The binder covered a surface of Immunity protein 50 made up of strands bearing tyrosine and histidine side chains, the loops beside them, and helical segments mixing charged and hydrophobic residues. All structures and binding outcomes described here were predicted by computation, not measured.

Target sequence: MYWTDLPCNELMRRVFSTPPEVGYIDLFDIEMKRDGPTITINFDIIDTLPDKPPEKWGKDFNRCRIGLYCAGVTGVSISGILTSMSAKIEFYLREGNNRVIINGNDFSIDFMCQHIHLTGPSVYLSK

Starting 70-residue minibinder: SLEDYMDEFRTDDFDSYEEILNELYARLDWYKKMAKFFKGSSKEEKFLDLIEMAKVLIKEFEKKLAEENQ

Computed backbone of the complex, before any changes:
């Protein structure tokens, strides 16, 4: 499973010479809205950085932020206490019935959605 | 918000008009799916607006690509 298996992946393909594998993330936020319902998730990918960044991004970055926009959300399960941002993310992609699973040391997030697409990537320097 | 979502699209992150168009085609397809999914709700109008915006941008960049290839 690669991040480029998700829709809206053109910039991802542009900034990585090889498709980055889905794996570990640093979860930044999760937001659920009744309208949809929708879930948006923002996180940093771990263990890889863009190796072909646009020149305008510069070279002074150590984090890569991406996100997910999920619509038609059902079957939401959230358990534990979100005190750690490190997690493993997994996808089960089927048209109209996608599943997203995020497991951290002290939390778990699991839901279904009809539609999912990537947001980003972008880069920044964390100090 | 939808405005924050659109602010993430930057044409100067790409190397060519062709790359920009490929992203816009993917976004247009996505917005059409969202408009259908949200049919009858307040979000439908927002996605219809995004469809029209994407169509305008596609026409502009298709023209630029055609002029570049002359």
């Amino acid at each position: 499973m690669y991040w480029t298996d998700l829709p809206c992946n053109e910039l991802m393909r542009r900034v990585f010479s090889t498709p980055p594998e889905v794996g570990y993330i640093d979860l930044f936020d999760i937001e659920m809205k009744r309208d949809g319902p929708t879930i948006t998730i923002n996180f940093d990918i771990i263990d890889t950085l863009p190796d072909k960044p646009p020149e305008k991004w510069g070279k002074d970055f150590n984090r890569c932020r991406i996100g997910l926009y999920c619509a038609g959300v059902t079957g939401v399960s959230i358990s534990g206490i979100l005190t750690s941002m490190s997690a493993k993310i997994e996808f089960y992609l089927r048209e109209g019935n996608n599943r997203v699973i995020i497991n951290g040391n002290d939390f778990s997030i699991d839901f279904m959605c009809q539609h999912i697409h990537l947001t980003g990537p972008s880069v920044y320097l964390s100090k | 918000s939808l405005e924050d979502y659109m602010d993430e699209f930057r044409t100067d992150d790409f190397d060519s008009y062709e790359e920009i168009l490929n992203e816009l085609y993917a976004r247009l397809d996505w917005y059409k799916k969202m408009a259908k999914f949200f049919k009858g709700s307040s979000k439908e109008e927002k996605f219809l607006d995004l469809i029209e915006m994407a169509k305008v941008l596609i026409k502009e960049f298709e023209k630029k690509l055609a002029e570049e290839n002359q």

Each trial altered the parent sequence, meaning the best design up to that point. Substitutions always refer to the binder.

## Trial 1: M6F and S42K

Predicted affinity increased over the starting design following M6F and S42K. In helix 1, M6 had lacked a lasting contact, whereas F6 lay against target Y69 and H117, plausible partners for an aromatic ring. Position 42, in helix 3, lost a faint contact with target D35, and binder K43 lost its hydrogen bond to that residue's backbone. Both substitutions were carried forward, their separate effects unknown.

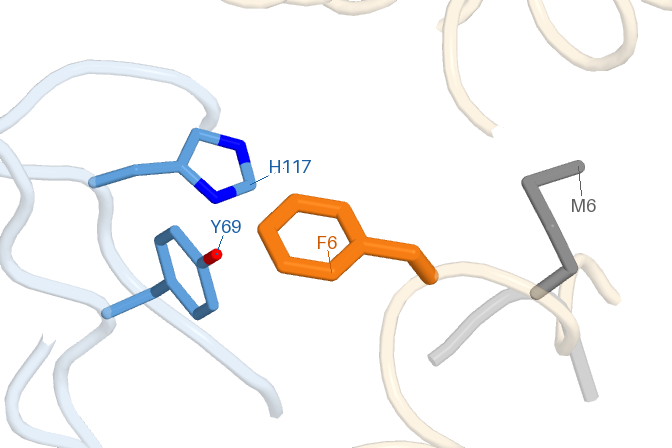
M6F beside target Y69 and H117, with the old side chain in gray, the new one in orange and target residues in blue. These views use one predicted model apiece and draw its polar contacts as dashes; the text counts only contacts that most of the models share.

## Trial 2: Y5I

With Y5I in place, modelled binding was stronger than for the parent sequence. Y5, in helix 1, had rested on target T119, while I5 had no consistent partner. The benefit may have been indirect: binder R10 gained a hydrogen bond to the target's P121 backbone and binder F14 reached target R14, although binder D12 lost its salt bridge to target K56. Y5I was kept.

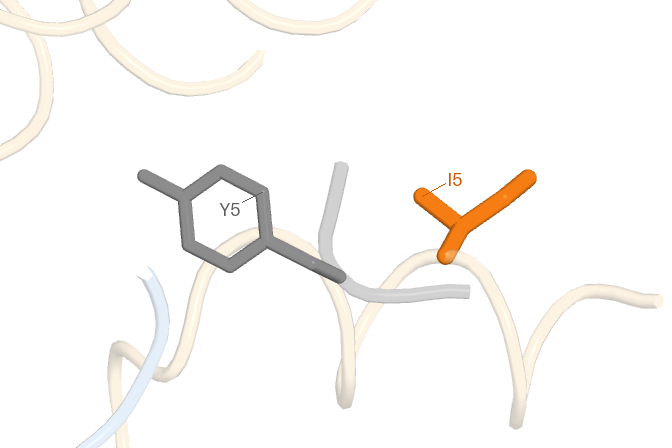
Y5I, with the old binder laid onto the new pose and no target residue close enough to draw.

## Trial 3: R10Y, F14M, F38M and F47Q

Against the parent sequence, R10Y, F14M, F38M and F47Q likely lost heavily on binding. The binder could no longer be placed reliably. Previously, loop residues R10 and F14 had both touched target L11, F38 had covered target D35, G36 and T38, and F47 had grazed target Y69. Removing several phenylalanines may have stripped too much hydrophobic surface, but no single substitution could be blamed.

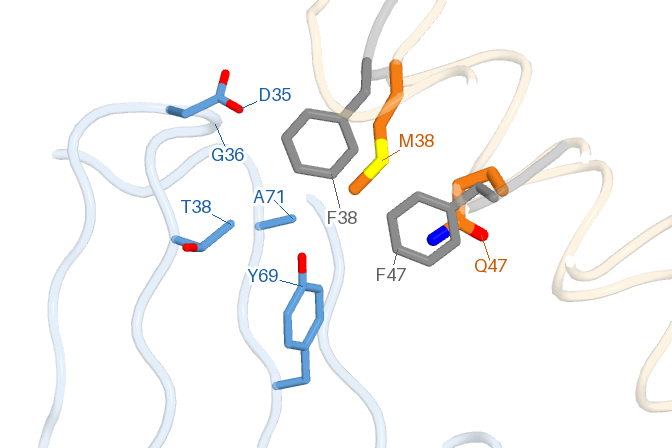
F38M and F47Q near target D35, G36, T38, Y69 and A71.

## Trial 4: M34T and S41Q

Predicted affinity fell far below that of the parent sequence following M34T and S41Q. M34, in helix 2, had leaned on target H115, and loop residue S41 had just reached target D35. Threonine is shorter than methionine and less suited to a helix, but no dependable complex emerged to support that explanation.

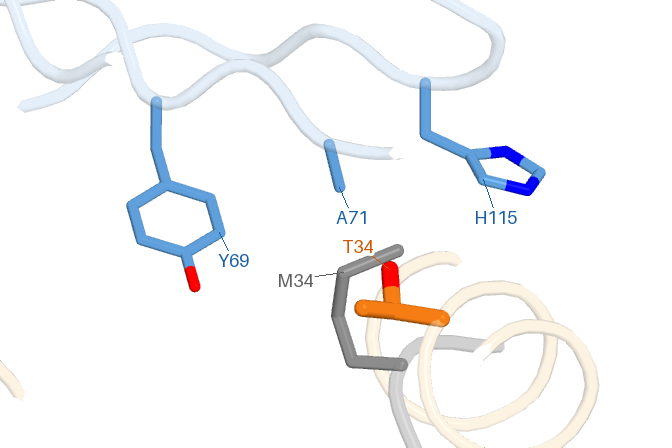
M34T near target Y69, A71 and H115.

## Trial 5: R10P, M34L, F38M and S41T

With R10P, M34L, F38M and S41T in place, computed binding was weaker than for the parent sequence. P10 still touched target L11 but lacked arginine's hydrogen bond to target P121. L34 retained target H115 and added Y69, M38 lost target T38, and T41 had no regular partner. The losses at positions 10 and 38 may have outweighed the gains.

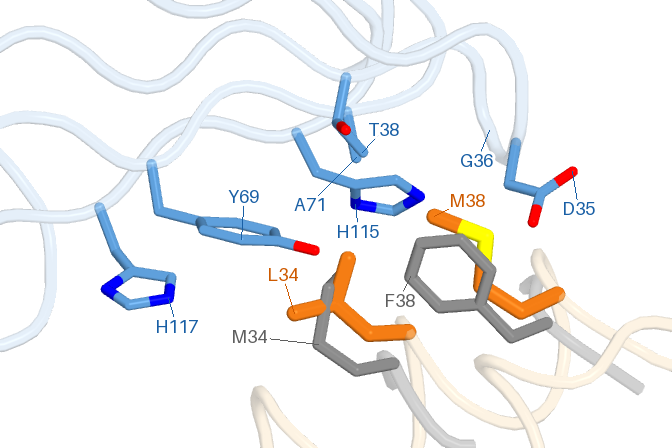
F38M and M34L among target D35, G36, T38, Y69 and H115.

## Trial 6: F37N

F37N likely lost to the parent sequence on binding. The ring of F37, in helix 2, had nestled among target G36, A71, G72, Q114 and H115, whereas the smaller, polar asparagine only skimmed this patch. Glycine and alanine leave room for a flat ring to approach closely, which probably suited phenylalanine.

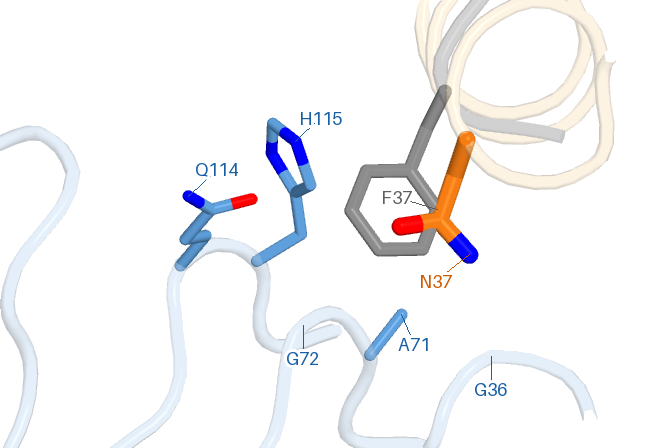
F37N among target G36, A71, G72, Q114 and H115.

## Trial 7: E23W

Predicted affinity stayed near that of the parent sequence following E23W. Both side chains lay against target E10 from helix 2. Elsewhere, binder R27 reached target C8 and binder F47 met target Y69, while binder F38 left target D35. The large ring offered no evident net advantage and was not kept.

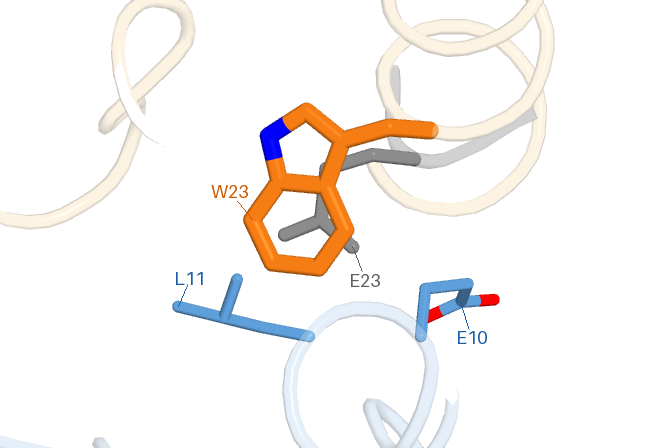
E23W beside target E10 and L11.

## Trial 8: R10S and K43E

With R10S and K43E in place, binding was predicted to be weaker than for the parent sequence. S10 exchanged arginine's contacts with target L11 and P121 for a hydrogen bond to target K56. In this comparison, the parent's K43, in helix 3, hydrogen-bonded to target T38 and the D35 backbone, whereas E43 brought a negative charge near that aspartate. Repulsion and lost contacts could both have contributed.

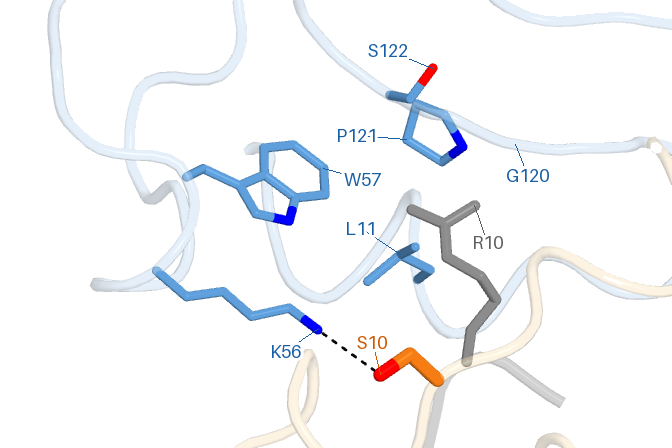
R10S near target L11, K56, W57 and P121.

## Trial 9: N22H

Against the parent sequence, N22H likely tied on binding. Histidine turned a marginal contact between helix 2 and target E10 into a fuller one. As with E23W, more bulk against this glutamate appeared to add little, and the parent sequence stood.

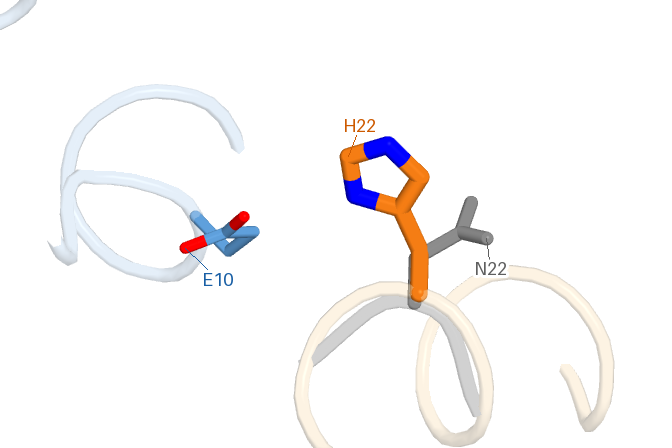
N22H beside target E10.

## Trial 10: F37Y

Computed affinity decreased sharply from that of the parent sequence following F37Y. Tyrosine stayed against target A71, G72, Q114 and H115 and hydrogen-bonded to the target backbone at G36 and G72, while binder F38 lost target D35. These contacts did not readily explain so large a drop, although the hydroxyl may have been costly to bury or accommodate.

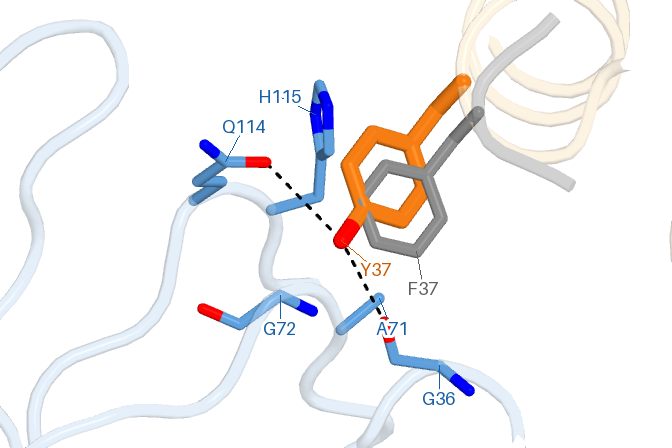
F37Y among target G36, A71, G72, Q114 and H115.

## Trial 11: F37S

With F37S in place, predicted binding was far weaker than for the parent sequence. The binder's position became too uncertain to assign contacts. Serine presumably could not fill the space around target A71 and G72. Together with the asparagine and tyrosine results, this suggested a preference for a large, wholly nonpolar side chain.

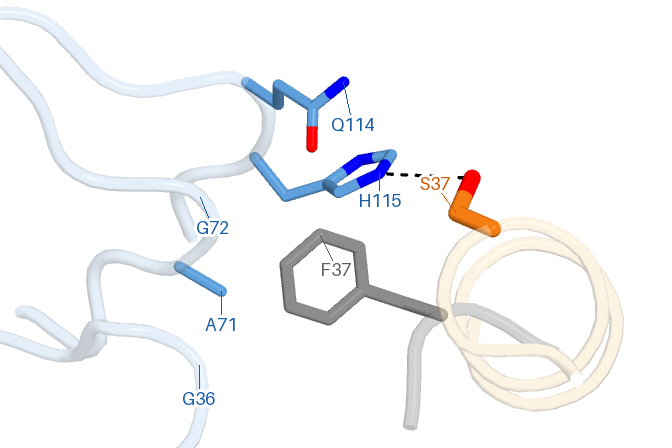
F37S with target G36, A71, G72, Q114 and H115.

## Trial 12: F38H

Against the parent sequence, F38H likely lost on binding. F38, in helix 2, had spread over target D35, G36 and T38. Histidine gave this up and hydrogen-bonded to target Y69, a polar interaction that apparently did not repay the lost packing.

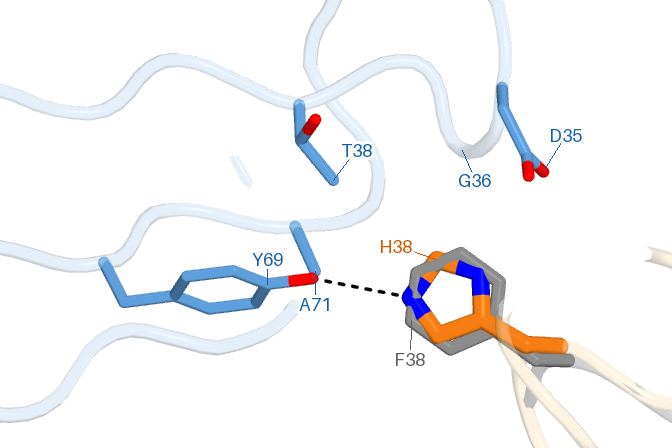
F38H near target D35, G36, T38, Y69 and A71.

## Trial 13: F14Y

Predicted affinity increased greatly over the parent sequence following F14Y. The ring of this loop residue remained against target E10, L11 and R14, and tyrosine added a hydrogen bond to the target's L11 backbone. Binder R27 also formed a salt bridge with target E10. Gaining a polar anchor while preserving the ring's packing probably helped, and F14Y was carried forward.

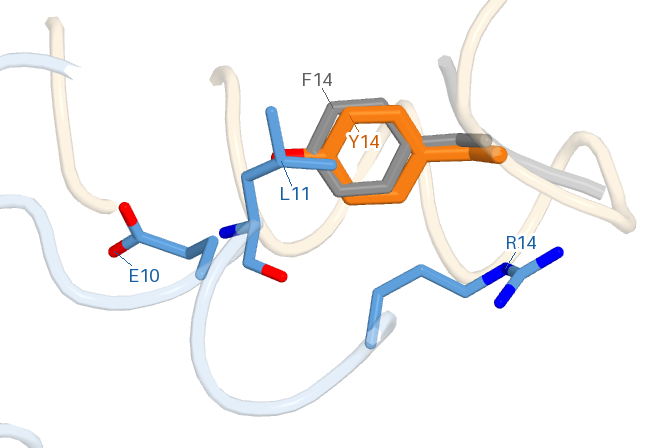
F14Y against target E10, L11 and R14.

## Trial 14: E23D

With E23D in place, modelled binding was much weaker than for the new parent sequence. The shorter acid still touched target E10, so the local contact did not explain the result. Farther away, binder R10 lost target L11 and P121 and sat near the like-charged target K56, while binder R27 lost target C8.

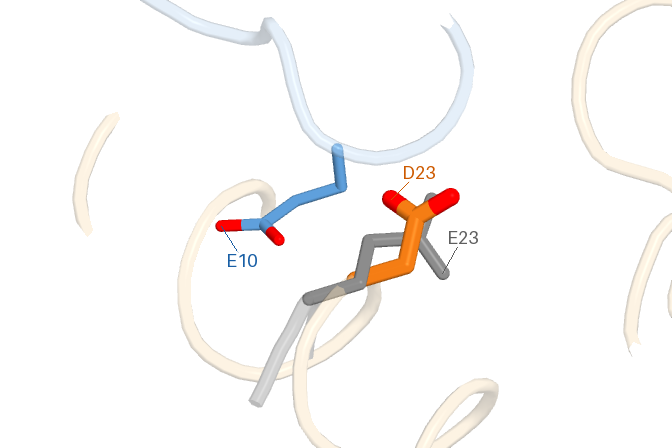
E23D beside target E10.

## Trial 15: D12E

D12E likely lost to the parent sequence on binding by a wide margin. The longer side chain settled against target K56, which D12 had only brushed. However, binder R10 lost target L11 and P121, and binder Y14 lost its hydrogen bond to the target backbone. The extra length may have disturbed the fit of the surrounding loop.

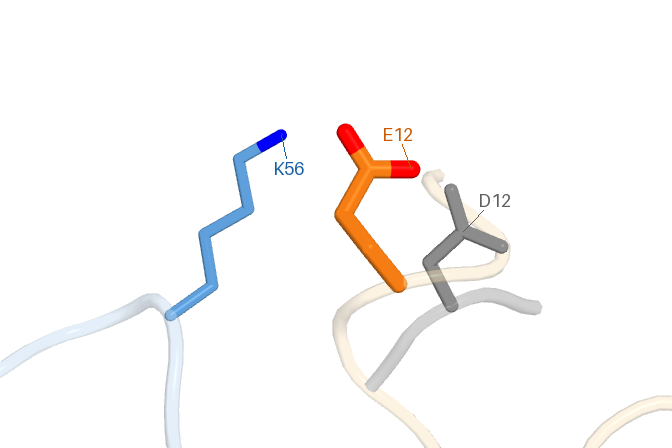
D12E beside target K56.

## Trial 16: E3S, E23D, S41R and K43P

Predicted affinity rose above that of the parent sequence following E3S, E23D, S41R and K43P. Position 3 had no lasting contact before or after, and D23 stayed against target E10. R41 hydrogen-bonded to the target's G36 backbone, replacing serine's bond to target D35. P43 rested on target D35 and G36, whereas lysine had touched target D35 and T38 close to the positive target K33. Binder E8 also gained a hydrogen bond to target H117.

Relief of charge repulsion may have helped, but the credit could not be divided. E23D had been harmful alone, and binder R10 again lost target L11 and P121, so the cost of those changes seemed to depend on context. All four substitutions were kept.

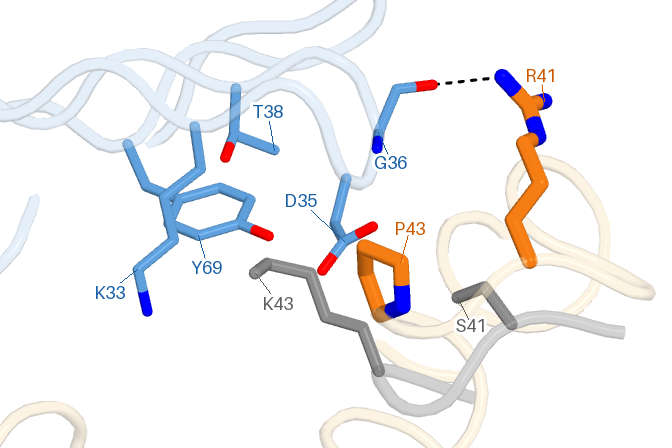
K43P and S41R near target K33, D35, G36, T38 and Y69.

## Trial 17: D15E, W30L, M34T and K42R

With D15E, W30L, M34T and K42R in place, computed binding was far weaker than for the parent sequence. E15 kept the loop's salt bridge to target R14 but lost target P54 and E55. In helix 2, L30 retained target P7 and H117 but lacked tryptophan's reach to target C8 and H115 and its hydrogen bond to H117. T34 traded target H115 for H117, and R42 added a salt bridge to target D35. Smaller side chains on helix 2 were a plausible cause, though none was tested alone.

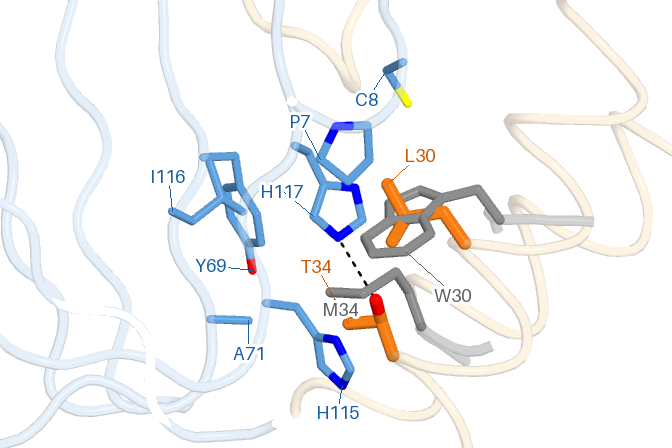
W30L and M34T near target P7, C8, Y69, H115 and H117.

## Trial 18: F47Y

Against the parent sequence, F47Y likely lost on binding. F47, in helix 3, had contacted target Y69 and H117, but tyrosine kept only Y69. Binder E8 also lost its hold on target H117, suggesting that the hydroxyl unsettled the arrangement around this histidine.

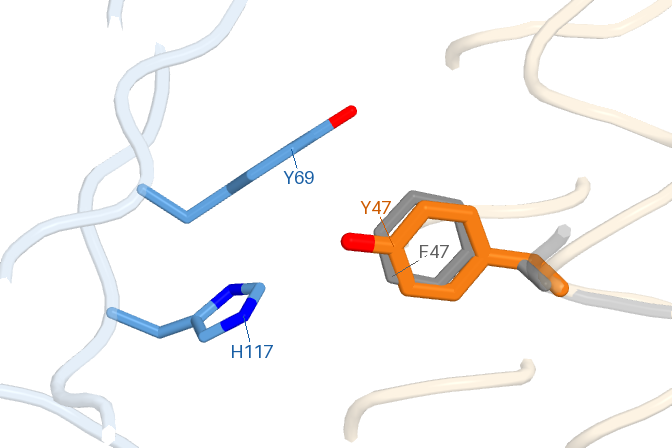
F47Y beside target Y69 and H117.

## Trial 19: E8G

Predicted affinity remained at about the level of the parent sequence following E8G. Glycine gave up the hydrogen bond and packing between position 8 and target H117, and only grazed target T119 and G120. Neighbouring binder D7 formed a hydrogen bond to that histidine instead, perhaps compensating. E8G was not kept.

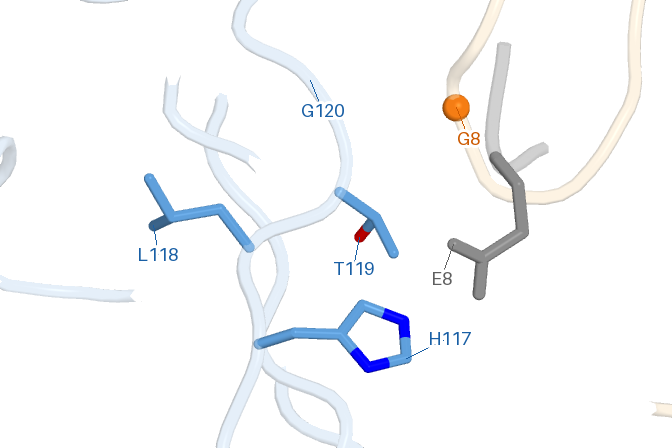
E8G near target H117, L118, T119 and G120.

## The final design and the target's preferences

The best design came from trial 16 and carried E3S, Y5I, M6F, F14Y, E23D, S41R, S42K and K43P. It was predicted to bind far better than the starting design, with a confidently modelled interface.

Final sequence: SLSDIFDEFRTDDYDSYEEILNDLYARLDWYKKMAKFFKGRKPEEKFLDLIEMAKVLIKEFEKKLAEENQ

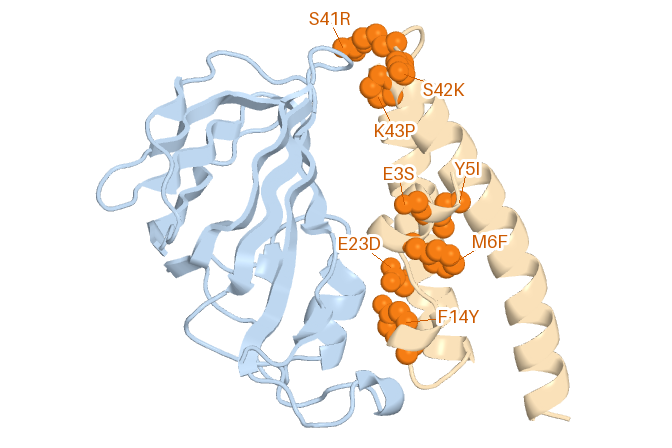
The whole final complex, with the target in pale blue, the binder in pale orange and side chains that differ from the start as orange spheres.

The predictions favored a largely aromatic binder face over the target's strands and adjoining loops. The clearest preference was for phenylalanine at position 37, against target A71, G72, Q114 and H115. Phenylalanine also fared better than histidine at 38 and tyrosine at 47, both beside target Y69. Binder W30 and M34 completed this face at target H115, although they were only changed in combinations.

In the binder's first loop, the predictions favored tyrosine at 14, combining packing with a hydrogen bond to the target's L11 backbone, and the shorter acid at 12. Binder D13 hydrogen-bonded to target W57, and binder D15 and E19 paired with target R14. Near target D35 and G36, binder R41 and P43 were favored as part of a group.

The predictions argued against small or polar residues at 37, a longer acid at 12 and, less certainly, a negative charge facing target D35. Extra bulk near target E10 brought no evident gain. An added hydroxyl had to be judged site by site, since it improved predicted binding at 14 but weakened it at 37 and 47.